Target, an AraC-type arabinose-binding/dimerisation domain-containing protein: MPIPIIRLYTGDDGESHFEQTTIETEPHGDVVIMSGLQDCHEVQFAETASGGGYDWHNAPRRQYVITLTGTLEFTNRTGDTQLIRPGDILLAEDTTGGGHKWKLVDDQPWRRCYVHLESD

Starting antibody Fv: VH: QVQLQQSGPRLVRPSQTLSLTCAISGDSNPNRRIALSWIRQSPSRGLEWLGRTYYNSRWSDDYAVSVKSRITVNPDTSRNQFTLQLNSVTPEDTALYYCARSEEYHVDAPPFFQYWGQGTLVTVSS VL: QSALTQPASVSGSPGQSITISCTGTSSGGVRLQLVSWYQQHPDKAPKVLLYEDDKRASGVSSRFSGSKSGNTASLTISGLQAEDQADYHCSSQLNSNTWVFGGGTKLTVL

Here is the predicted structure of the unmutated complex.
């Protein structure tokens, strides 16, 4: 039973793309699933006030973005959109190319946790 | 206040290595990440970002494609300095060279160049 | 040549407002991301005016403002003063690891 994530990456066309995918897991007993260990550098928390957004940019590094509050709309250069809701895990890897933008679409702040990963 | 002071030779012969040093002084916020960049300026090319070094658990480097095969940017934390080395220079490398510092204080925003050195005019000629 | 296009020169009289544009390419090249603006007086290093399109750096007058629409960013200087005569450069990140600058705009205050 894998853990669902949204992967945001740069495709061969030089554009950001959204992929519904998973973190691989294995069972531990009857009620627990676990992923393997993954090295990371730092953890950082942030909050953006309701109504906030950022125009076109790239992910600054490969990182998980774990949303705790707020609902966001992410947009790529080809016009595709992806909603990110509380509890969603985003793997942001679009460190090159056209980038993405995002905005809050509900009345909550975007509270999130960043987990900084190694480059692939 | 953060200040950047540059040093290095002003004349370099073609095919040699251009070496510049940037010394950093002043207070810094220990809770902020920093990136240390070199940027050059010429009448024909305007401002041109060359490369950077930054700390994220270890020192990492990024270089402009146009110079990637010839450039090295090194930190020297014991002296609070960082250096540019540009190998195999030609007259097209003649420019005013600046060091610059960025502070990465926002998780989603790209850094910008907050502090600049005074500039060092480097002429490459025989 | 610069991947970001700025007019080579702009002029205005004291008290007027002027706008300097910065345009990226629409595909395959440099598409604008968050833009910063730098002022450079003769024989001086550049000084940051704006970052993240429209945010003023510390100590920068509210006469300087920024905007962005599509693939064009704009720096507007209101209440033009003689001291505003300088070169102005825009910059955008090409990707998370590299930067590009505009070719620069010489502002003349008449």
């Amino acid at each position: 039973m894998p853990i669902p994530i949204i992967r945001l990456y740069t495709g061969d066309d030089g554009e950001s793309h959204f992929e519904q995918t998973t973190i691989e897991t294995e069972p531990h007993g009857d009620v627990v699933i676990m992923s393997g260990l993954q090295d990371c550098h730092e953890v950082q928390f942030a909050e953006t006030a309701s109504g906030g957004g950022y125009d076109w940019h790239n992910a600054p590094r490969r990182q998980y973005v774990i949303t705790l509050t707020g609902t966001l709309e992410f947009t790529n250069r080809t016009g595709d959109t992806q909603l990110i809701r509380p509890g969603d895990i985003l793997l942001a890897e679009d460190t090159t190319g056209g980038g993405h933008k995002w905005k809050l679409v509900d009345d909550q702040p975007w509270r999130r946790c960043y987990v900084h990963l190694e480059s692939d | 206040q953060v200040q950047l002071q540059q040093s290095g030779p002003r004349l370099v012969r073609p095919s040699q290595t251009l070496s510049l040093t940037c010394a950093i002084s002043g207070d810094s916020n220990p809770n902020r990440r920093i990136a240390l960049s070199w940027i050059r300026q010429s009448p024909s090319r305007g401002l041109e970002w060359l490369g950077r070094t930054y700390y994220n658990s270890r020192w990492s480097d990024d270089y402009a494609v146009s110079v990637k095969s010839r450039i090295t940017v090194n930190p020297d934390t014991s002296r609070n300095q960082f250096t540019l080395q540009l190998n195999s220079v030609t007259p097209e490398d003649t420019a005013l060279y600046y060091c610059a510092r960025s502070e990465e204080y926002h998780v989603d925003a790209p850094p910008f160049f907050q502090y600049w050195g005074q500039g060092t005019l480097v002429t490459v000629s025989s | 040549q610069s991947a970001l296009t700025q007019p080579a020169s702009v002029s205005g009289s004291p008290g007027q407002s002027i706008t300097i544009s910065c345009t990226g390419t629409s595909s395959g090249g440099v598409r604008l991301q968050l833009v910063s603006w730098y002022q450079q007086h003769p024989d001086k290093a550049p000084k940051v005016l704006l970052y993240e399109d429209d945010k003023r750096a510390s100590g920068v007058s509210s006469r300087f403002s920024g905007s962005k629409s599509g693939n064009t960013a704009s720096l507007t200087i209101s209440g033009l003063q003689a001291e505003d005569q300088a070169d102005y450069h825009c910059s955008s990140q090409l990707n998370s690891n590299t930067w590009v600058f505009g070719g620069g705009t010489k502002l003349t205050v008449l």

The site spans target strands carrying His41, Glu42, Gln44, Arg112 and Tyr114, the loop from Tyr54 to Arg61, and a flank around Glu15, Arg77 and Thr95. The heavy chain covers most of the strand surface, the light chain covers the flank, and both reach Tyr54.

Antibody residues are marked heavy or light and numbered sequentially along each chain; unmarked residues belong to the target. Each variant is made from and compared with the parent, the best design so far. All structures and binding outcomes here are computed, not measured.

## Variant 1: CDR-H2 and CDR-L3

Problem: Is heavy Asn56→Ser / light Ser96→Ala expected to raise or lower affinity?

Solution: It is expected to raise it. Heavy Asn56 only grazes the target, whereas the shorter serine hydrogen-bonds to Glu42. Light Ala96 gives up serine's side-chain hydrogen bond to Thr95 but keeps the backbone one, and still rests against Pro60 and Thr95. Either swap could be responsible, and both carry forward.

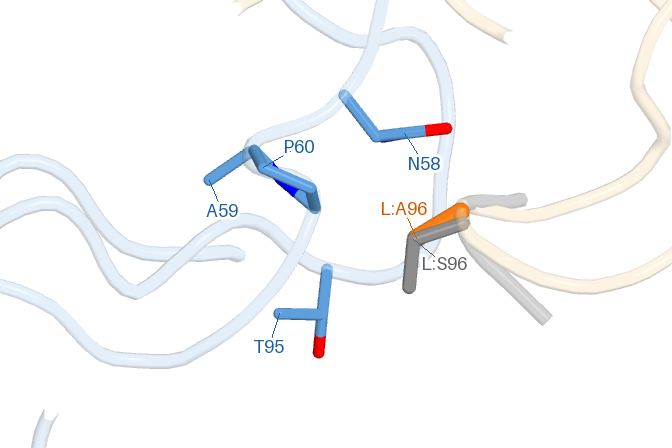
Light Ser96→Ala near Pro60 and Thr95, with the old side chain gray, the new one orange and target residues blue. Here and below, any dashes link polar atoms that lie close in one sampled model; the description keeps to bonds found in a majority of the models.

## Variant 2: Two light-chain tyrosines

Problem: Does light Gln33→Tyr / light Asn95→Tyr bind better or worse than the parent?

Solution: Far worse, by prediction. Light Gln33 lies against Trp56 and His57 and hydrogen-bonds to Asn58 and the Gly97 backbone, while light Asn95 touches Thr96. Bulky rings may not fit these polar spots, but the variant cannot be placed reliably, so its contacts are unknown.

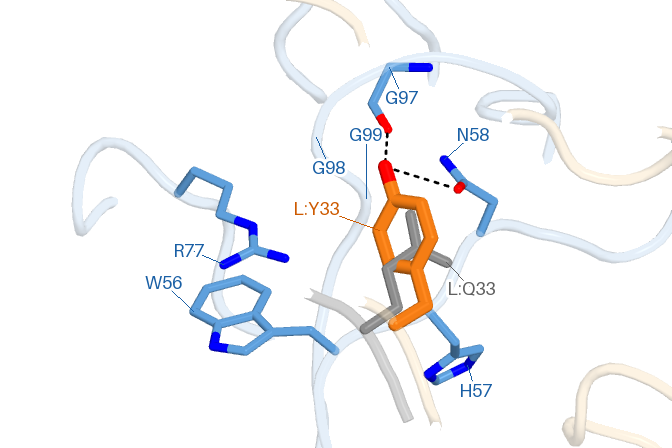
Light Gln33→Tyr among Trp56, His57, Asn58 and Gly97.

## Variant 3: Glycine in CDR-H3

Problem: Does heavy Ala109→Gly strengthen binding?

Solution: Yes, predicted binding strengthens, and the swap joins the parent. Alanine's methyl presses on Tyr54, while glycine hardly reaches it. Light Leu34 regains packing with that ring and light Glu52 regains a hydrogen bond to it, both lost in variant 1. Removing the methyl may let Tyr54 settle against the light chain.

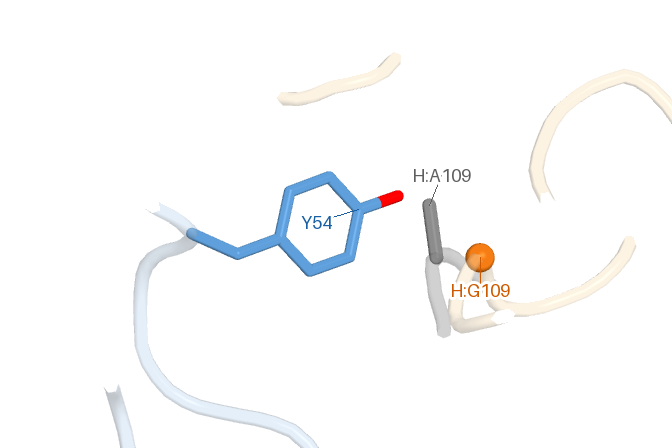
Heavy Ala109→Gly beside Tyr54.

## Variant 4: Heavy 104 and 106

Problem: Should heavy Glu104→Leu / heavy His106→Thr enhance or reduce affinity?

Solution: It is expected to reduce it. In CDR-H3, leucine cannot replace glutamate's hydrogen bond to Gln44 and finds no lasting partner. Threonine loses histidine's packing against Tyr54 and only brushes Gln44. This pair cannot tell us which loss matters.

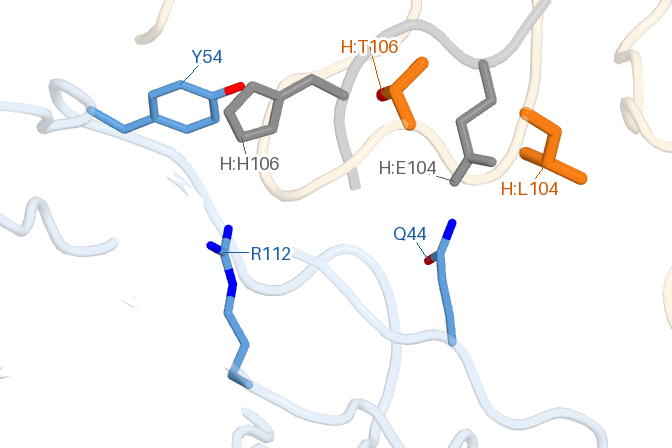
Heavy Glu104→Leu / heavy His106→Thr with Gln44, Tyr54 and Arg112.

## Variant 5: Tryptophan and asparagine

Problem: Is binding better or worse with heavy His106→Trp / light Arg31→Asn?

Solution: Far worse, as modelled. The tryptophan leaves Tyr54 and merely skims Pro60 and Arg61. In CDR-L1, asparagine still touches Arg77 but loses arginine's salt bridge to Glu15 and hydrogen bond to the Gly14 backbone. Loosening both chains at once plausibly explains the drop.

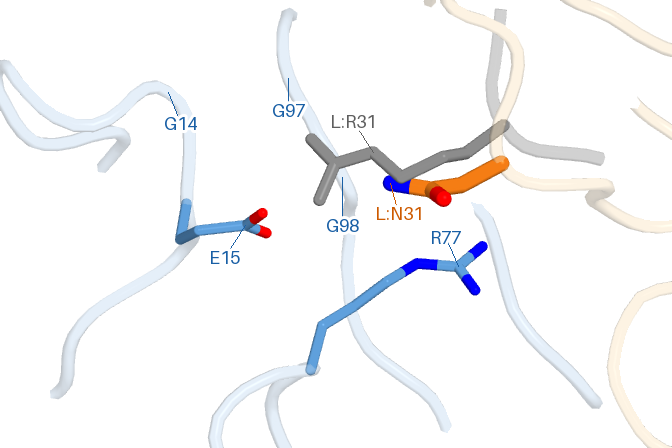
Light Arg31→Asn near Gly14, Glu15 and Arg77.

## Variant 6: Two charge reversals

Problem: Does heavy Glu104→Arg / light Arg31→Asp tighten binding?

Solution: No, predicted binding gets much weaker. Heavy Arg104 loses the Gln44 hydrogen bond and brings positive charge near Arg61. Light Asp31 gains a salt bridge to Arg77 but now faces Glu15 with a like charge. Pairing with Arg77 apparently cannot make up for what is lost.

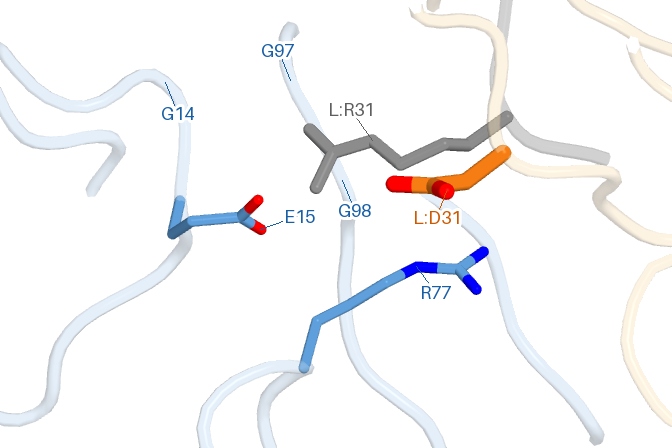
Light Arg31→Asp with Glu15 and Arg77.

## Variant 7: Two conservative swaps

Problem: Is heavy Asp108→Glu / light Leu34→Ile likely to raise or lower affinity?

Solution: Computed affinity falls. Glutamate keeps aspartate's contacts with Tyr54, Arg112 and Tyr114. Isoleucine keeps leucine's Tyr54 packing and backbone bond to Trp56, and also touches Asp55. These direct contacts do not explain the result, although heavy His106 slips off Tyr54.

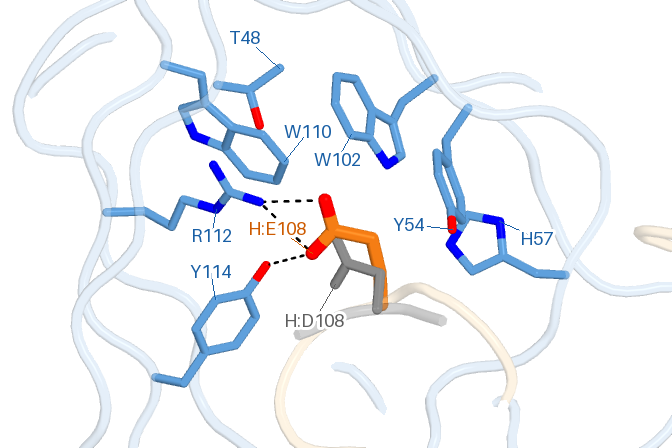
Heavy Asp108→Glu among Tyr54, Arg112 and Tyr114.

## Variant 8: Heavy 108 alone

Problem: Does heavy Asp108→Glu by itself leave binding better or worse?

Solution: Worse, in the prediction. Here the longer side chain trades the Arg112 salt bridge for contacts with Trp102 and Trp110. That bridge survives in variant 7, so its loss cannot be the whole story. Both variants lose heavy His106's packing on Tyr54, suggesting that the extra methylene disturbs the loop's fit.

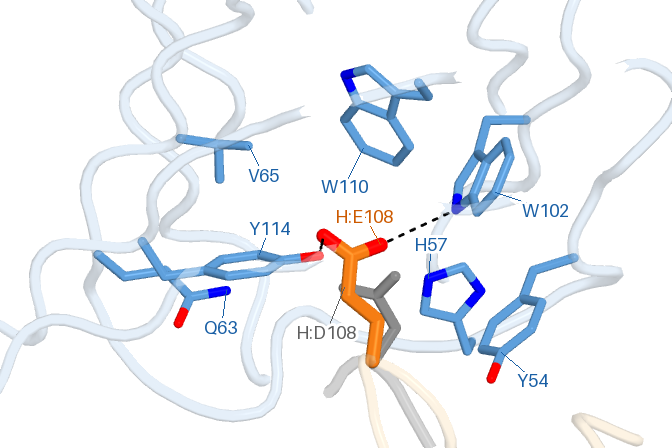
Heavy Asp108→Glu with Tyr54, Trp102, Trp110 and Tyr114.

## Variant 9: Lysine in CDR-H2

Problem: Does heavy Ser57→Lys strengthen binding?

Solution: No, modelled binding stays about the same, and the parent keeps serine. Both side chains lean on His41. Lysine exchanges the hydrogen bond to His41 for one to the Cys40 backbone, which looks like an even trade.

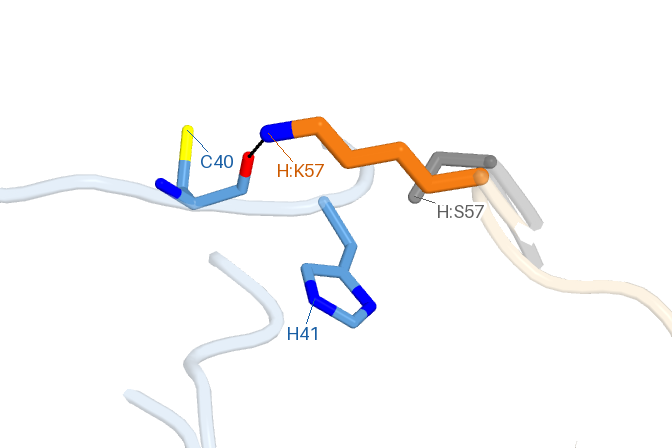
Heavy Ser57→Lys beside Cys40 and His41.

## Variant 10: Heavy 55 and 56

Problem: Is heavy Tyr55→Phe / heavy Ser56→Asn expected to enhance or reduce affinity?

Solution: It is expected to do neither, so the parent stays. Neither ring at heavy 55 makes a lasting target contact. Restoring asparagine removes the Glu42 hydrogen bond at no evident cost, which cautions against crediting that bond for variant 1.

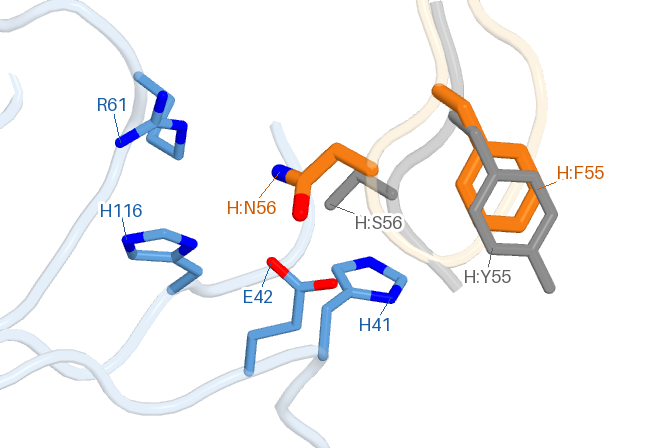
Heavy Tyr55→Phe / heavy Ser56→Asn with His41, Glu42, Arg61 and His116.

## Variant 11: Heavy 35 and 60

Problem: Does heavy Ala35→Tyr / heavy Ser60→Arg bind better or worse than the parent?

Solution: Better, by prediction, and both swaps carry forward. Neither original residue steadily touches the target. Arginine reaches from CDR-H2 to form a salt bridge with Glu118, and it packs against and hydrogen-bonds to His41, which loses its bond to heavy Ser57. The CDR-H1 tyrosine only grazes Arg61. Arginine's reach and charge offer a plausible explanation, but neither swap is tested alone.

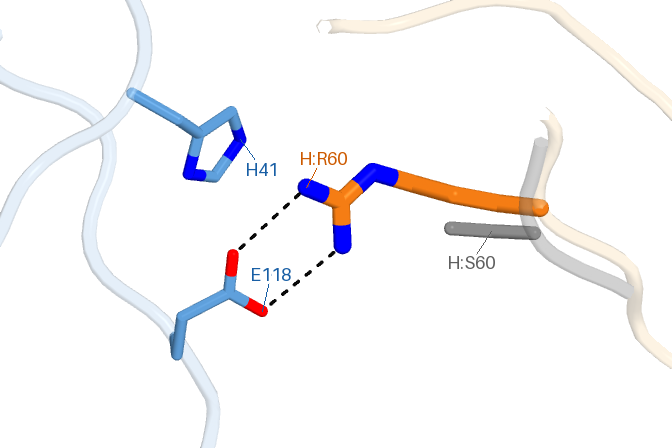
Heavy Ser60→Arg with His41 and Glu118.

## Variant 12: Leucine and tyrosine

Problem: Does heavy His106→Leu / light Arg31→Tyr make binding stronger?

Solution: No, computed binding weakens. Leucine preserves the packing on Tyr54. Tyrosine lies against Glu15, Arg77 and Gly98, but offers Glu15 a hydrogen bond in place of a salt bridge. Heavy Asp108 also loses its bridge to Arg112. The added packing seems a poor substitute for these charge pairs.

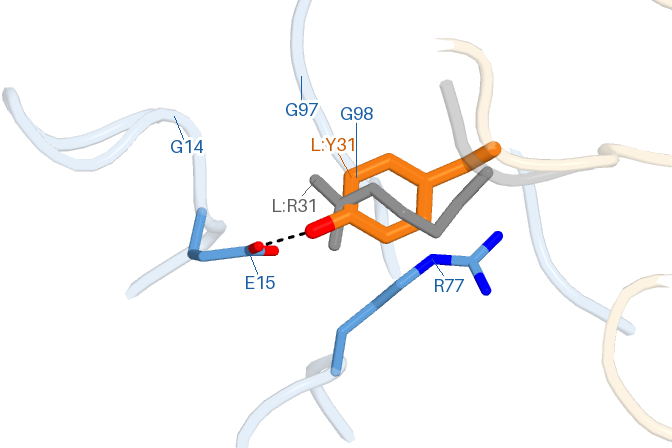
Light Arg31→Tyr near Glu15, Arg77 and Gly98.

## Variant 13: Heavy 104 alone

Problem: Should heavy Glu104→Arg raise or lower affinity?

Solution: Neither, the prediction says, and the swap is not kept. The Gln44 hydrogen bond disappears and arginine sits near the like-charged Arg61, with little consequence. Although the parent has changed since variant 6, this points to light Arg31→Asp as the main problem there. It also suggests that losing the Gln44 bond does not by itself explain variant 4.

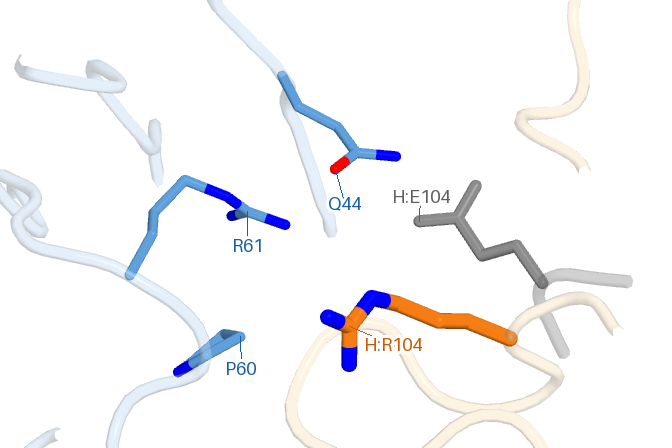
Heavy Glu104→Arg with Gln44, Pro60 and Arg61.

## Variant 14: Alanine at heavy 109

Problem: Is binding better or worse with heavy Gly109→Ala?

Solution: Worse, as computed, in agreement with variant 3. The methyl again meets Tyr54, which glycine scarcely touches. This time the light chain keeps its contacts, so their loss cannot be the general explanation. Glycine may instead ease crowding or allow a backbone shape that suits CDR-H3.

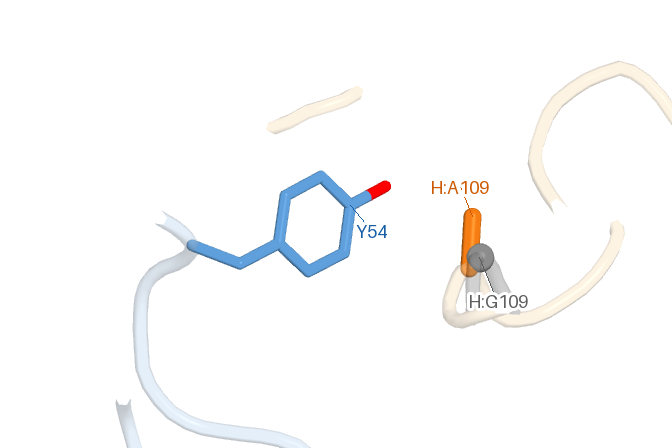
Heavy Gly109→Ala next to Tyr54.

## Variant 15: Heavy 106 and 107

Problem: Does heavy His106→Ser / heavy Val107→Pro strengthen binding?

Solution: No, predicted binding is about equal, and the parent stands. Serine replaces histidine's packing on Tyr54 with a hydrogen bond. Proline keeps valine's contacts with Ala46 and Tyr114 but leaves Gln44. Staying engaged with both target tyrosines may be why the pair is tolerated.

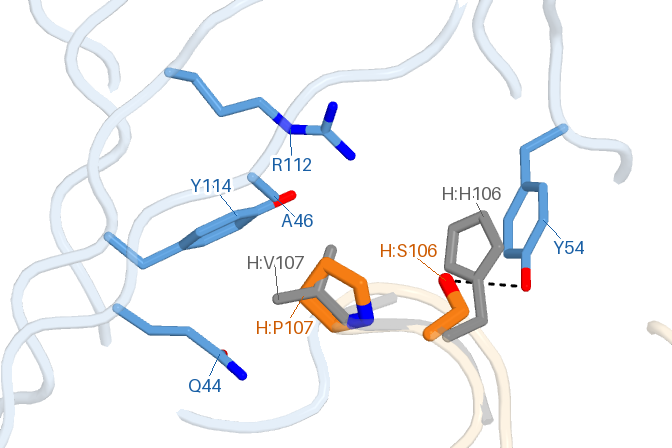
Heavy His106→Ser / heavy Val107→Pro among Gln44, Ala46, Tyr54 and Tyr114.

## Variant 16: Leucine at heavy 109

Problem: Is heavy Gly109→Leu expected to enhance or reduce affinity?

Solution: It is expected to reduce it. Unlike glycine, leucine presses against Tyr54 and His57. Meanwhile heavy Asp108 and light Leu34 lose their packing on Tyr54, and heavy Glu104 loses its Gln44 bond. The branched side chain appears to gain contacts at its neighbours' expense.

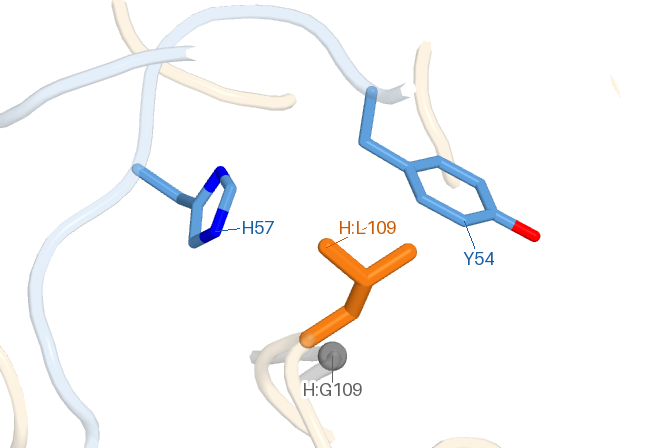
Heavy Gly109→Leu with Tyr54 and His57.

## Variant 17: Methionine at heavy 109

Problem: Does heavy Gly109→Met tighten binding?

Solution: No, modelled binding gets weaker. Flexible methionine adds packing against Tyr54 without removing other contacts, so the contacts alone do not explain the drop. With alanine and leucine also behind glycine, a need for space or backbone freedom is a reasonable inference.

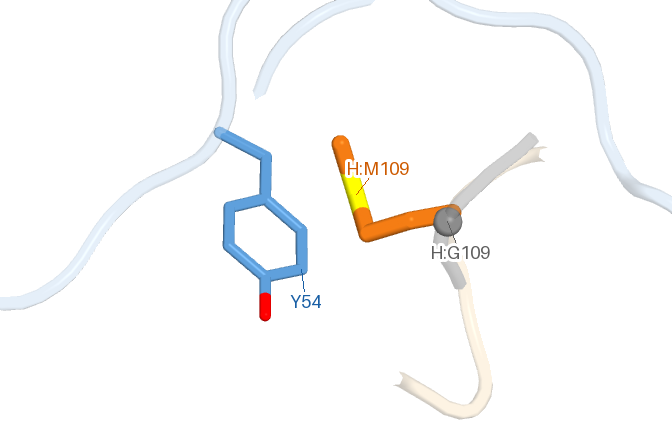
Heavy Gly109→Met beside Tyr54.

## What this target wants

The best design is variant 11, predicted to bind far better than the start. It carries heavy Ala35→Tyr / heavy Asn56→Ser / heavy Ser60→Arg / heavy Ala109→Gly / light Ser96→Ala.

Its sequence: VH: QVQLQQSGPRLVRPSQTLSLTCAISGDSNPNRRIYLSWIRQSPSRGLEWLGRTYYSSRWRDDYAVSVKSRITVNPDTSRNQFTLQLNSVTPEDTALYYCARSEEYHVDGPPFFQYWGQGTLVTVSS VL: QSALTQPASVSGSPGQSITISCTGTSSGGVRLQLVSWYQQHPDKAPKVLLYEDDKRASGVSSRFSGSKSGNTASLTISGLQAEDQADYHCSSQLNANTWVFGGGTKLTVL

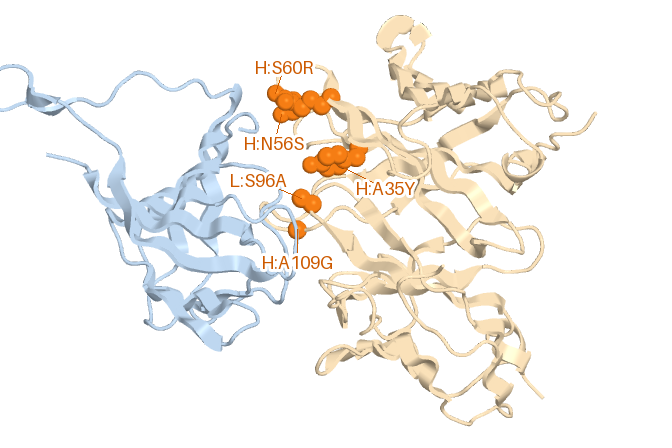
The whole final complex, with the target pale blue, the antibody pale orange and side chains that differ from the start as orange spheres.

The predictions favor a close but uncrowded fit around Tyr54, supplied by heavy His106, heavy Asp108, light Leu34 and light Glu52. The clearest preferences, from single swaps, are glycine at heavy 109 and aspartate over glutamate at heavy 108, facing Arg112 and Tyr114. A compact nonpolar residue at heavy 107 suits Ala46 and Tyr114.

Paired swaps give less certain guidance. They favor positive charge at light 31 toward Glu15, modest polar side chains at light 33 and 95, and alanine at light 96 together with serine at heavy 56. They also favor arginine at heavy 60, reaching His41 and Glu118, alongside tyrosine at heavy 35. Heavy 57 tolerates lysine, and heavy 104 tolerates arginine.

The predictions argue against adding bulk at heavy 109, lengthening heavy 108, removing the positive charge at light 31, or putting tyrosines at both light 33 and 95. On this surface, extra contact often comes with weaker predicted binding, so each swap is best judged together with its neighbours.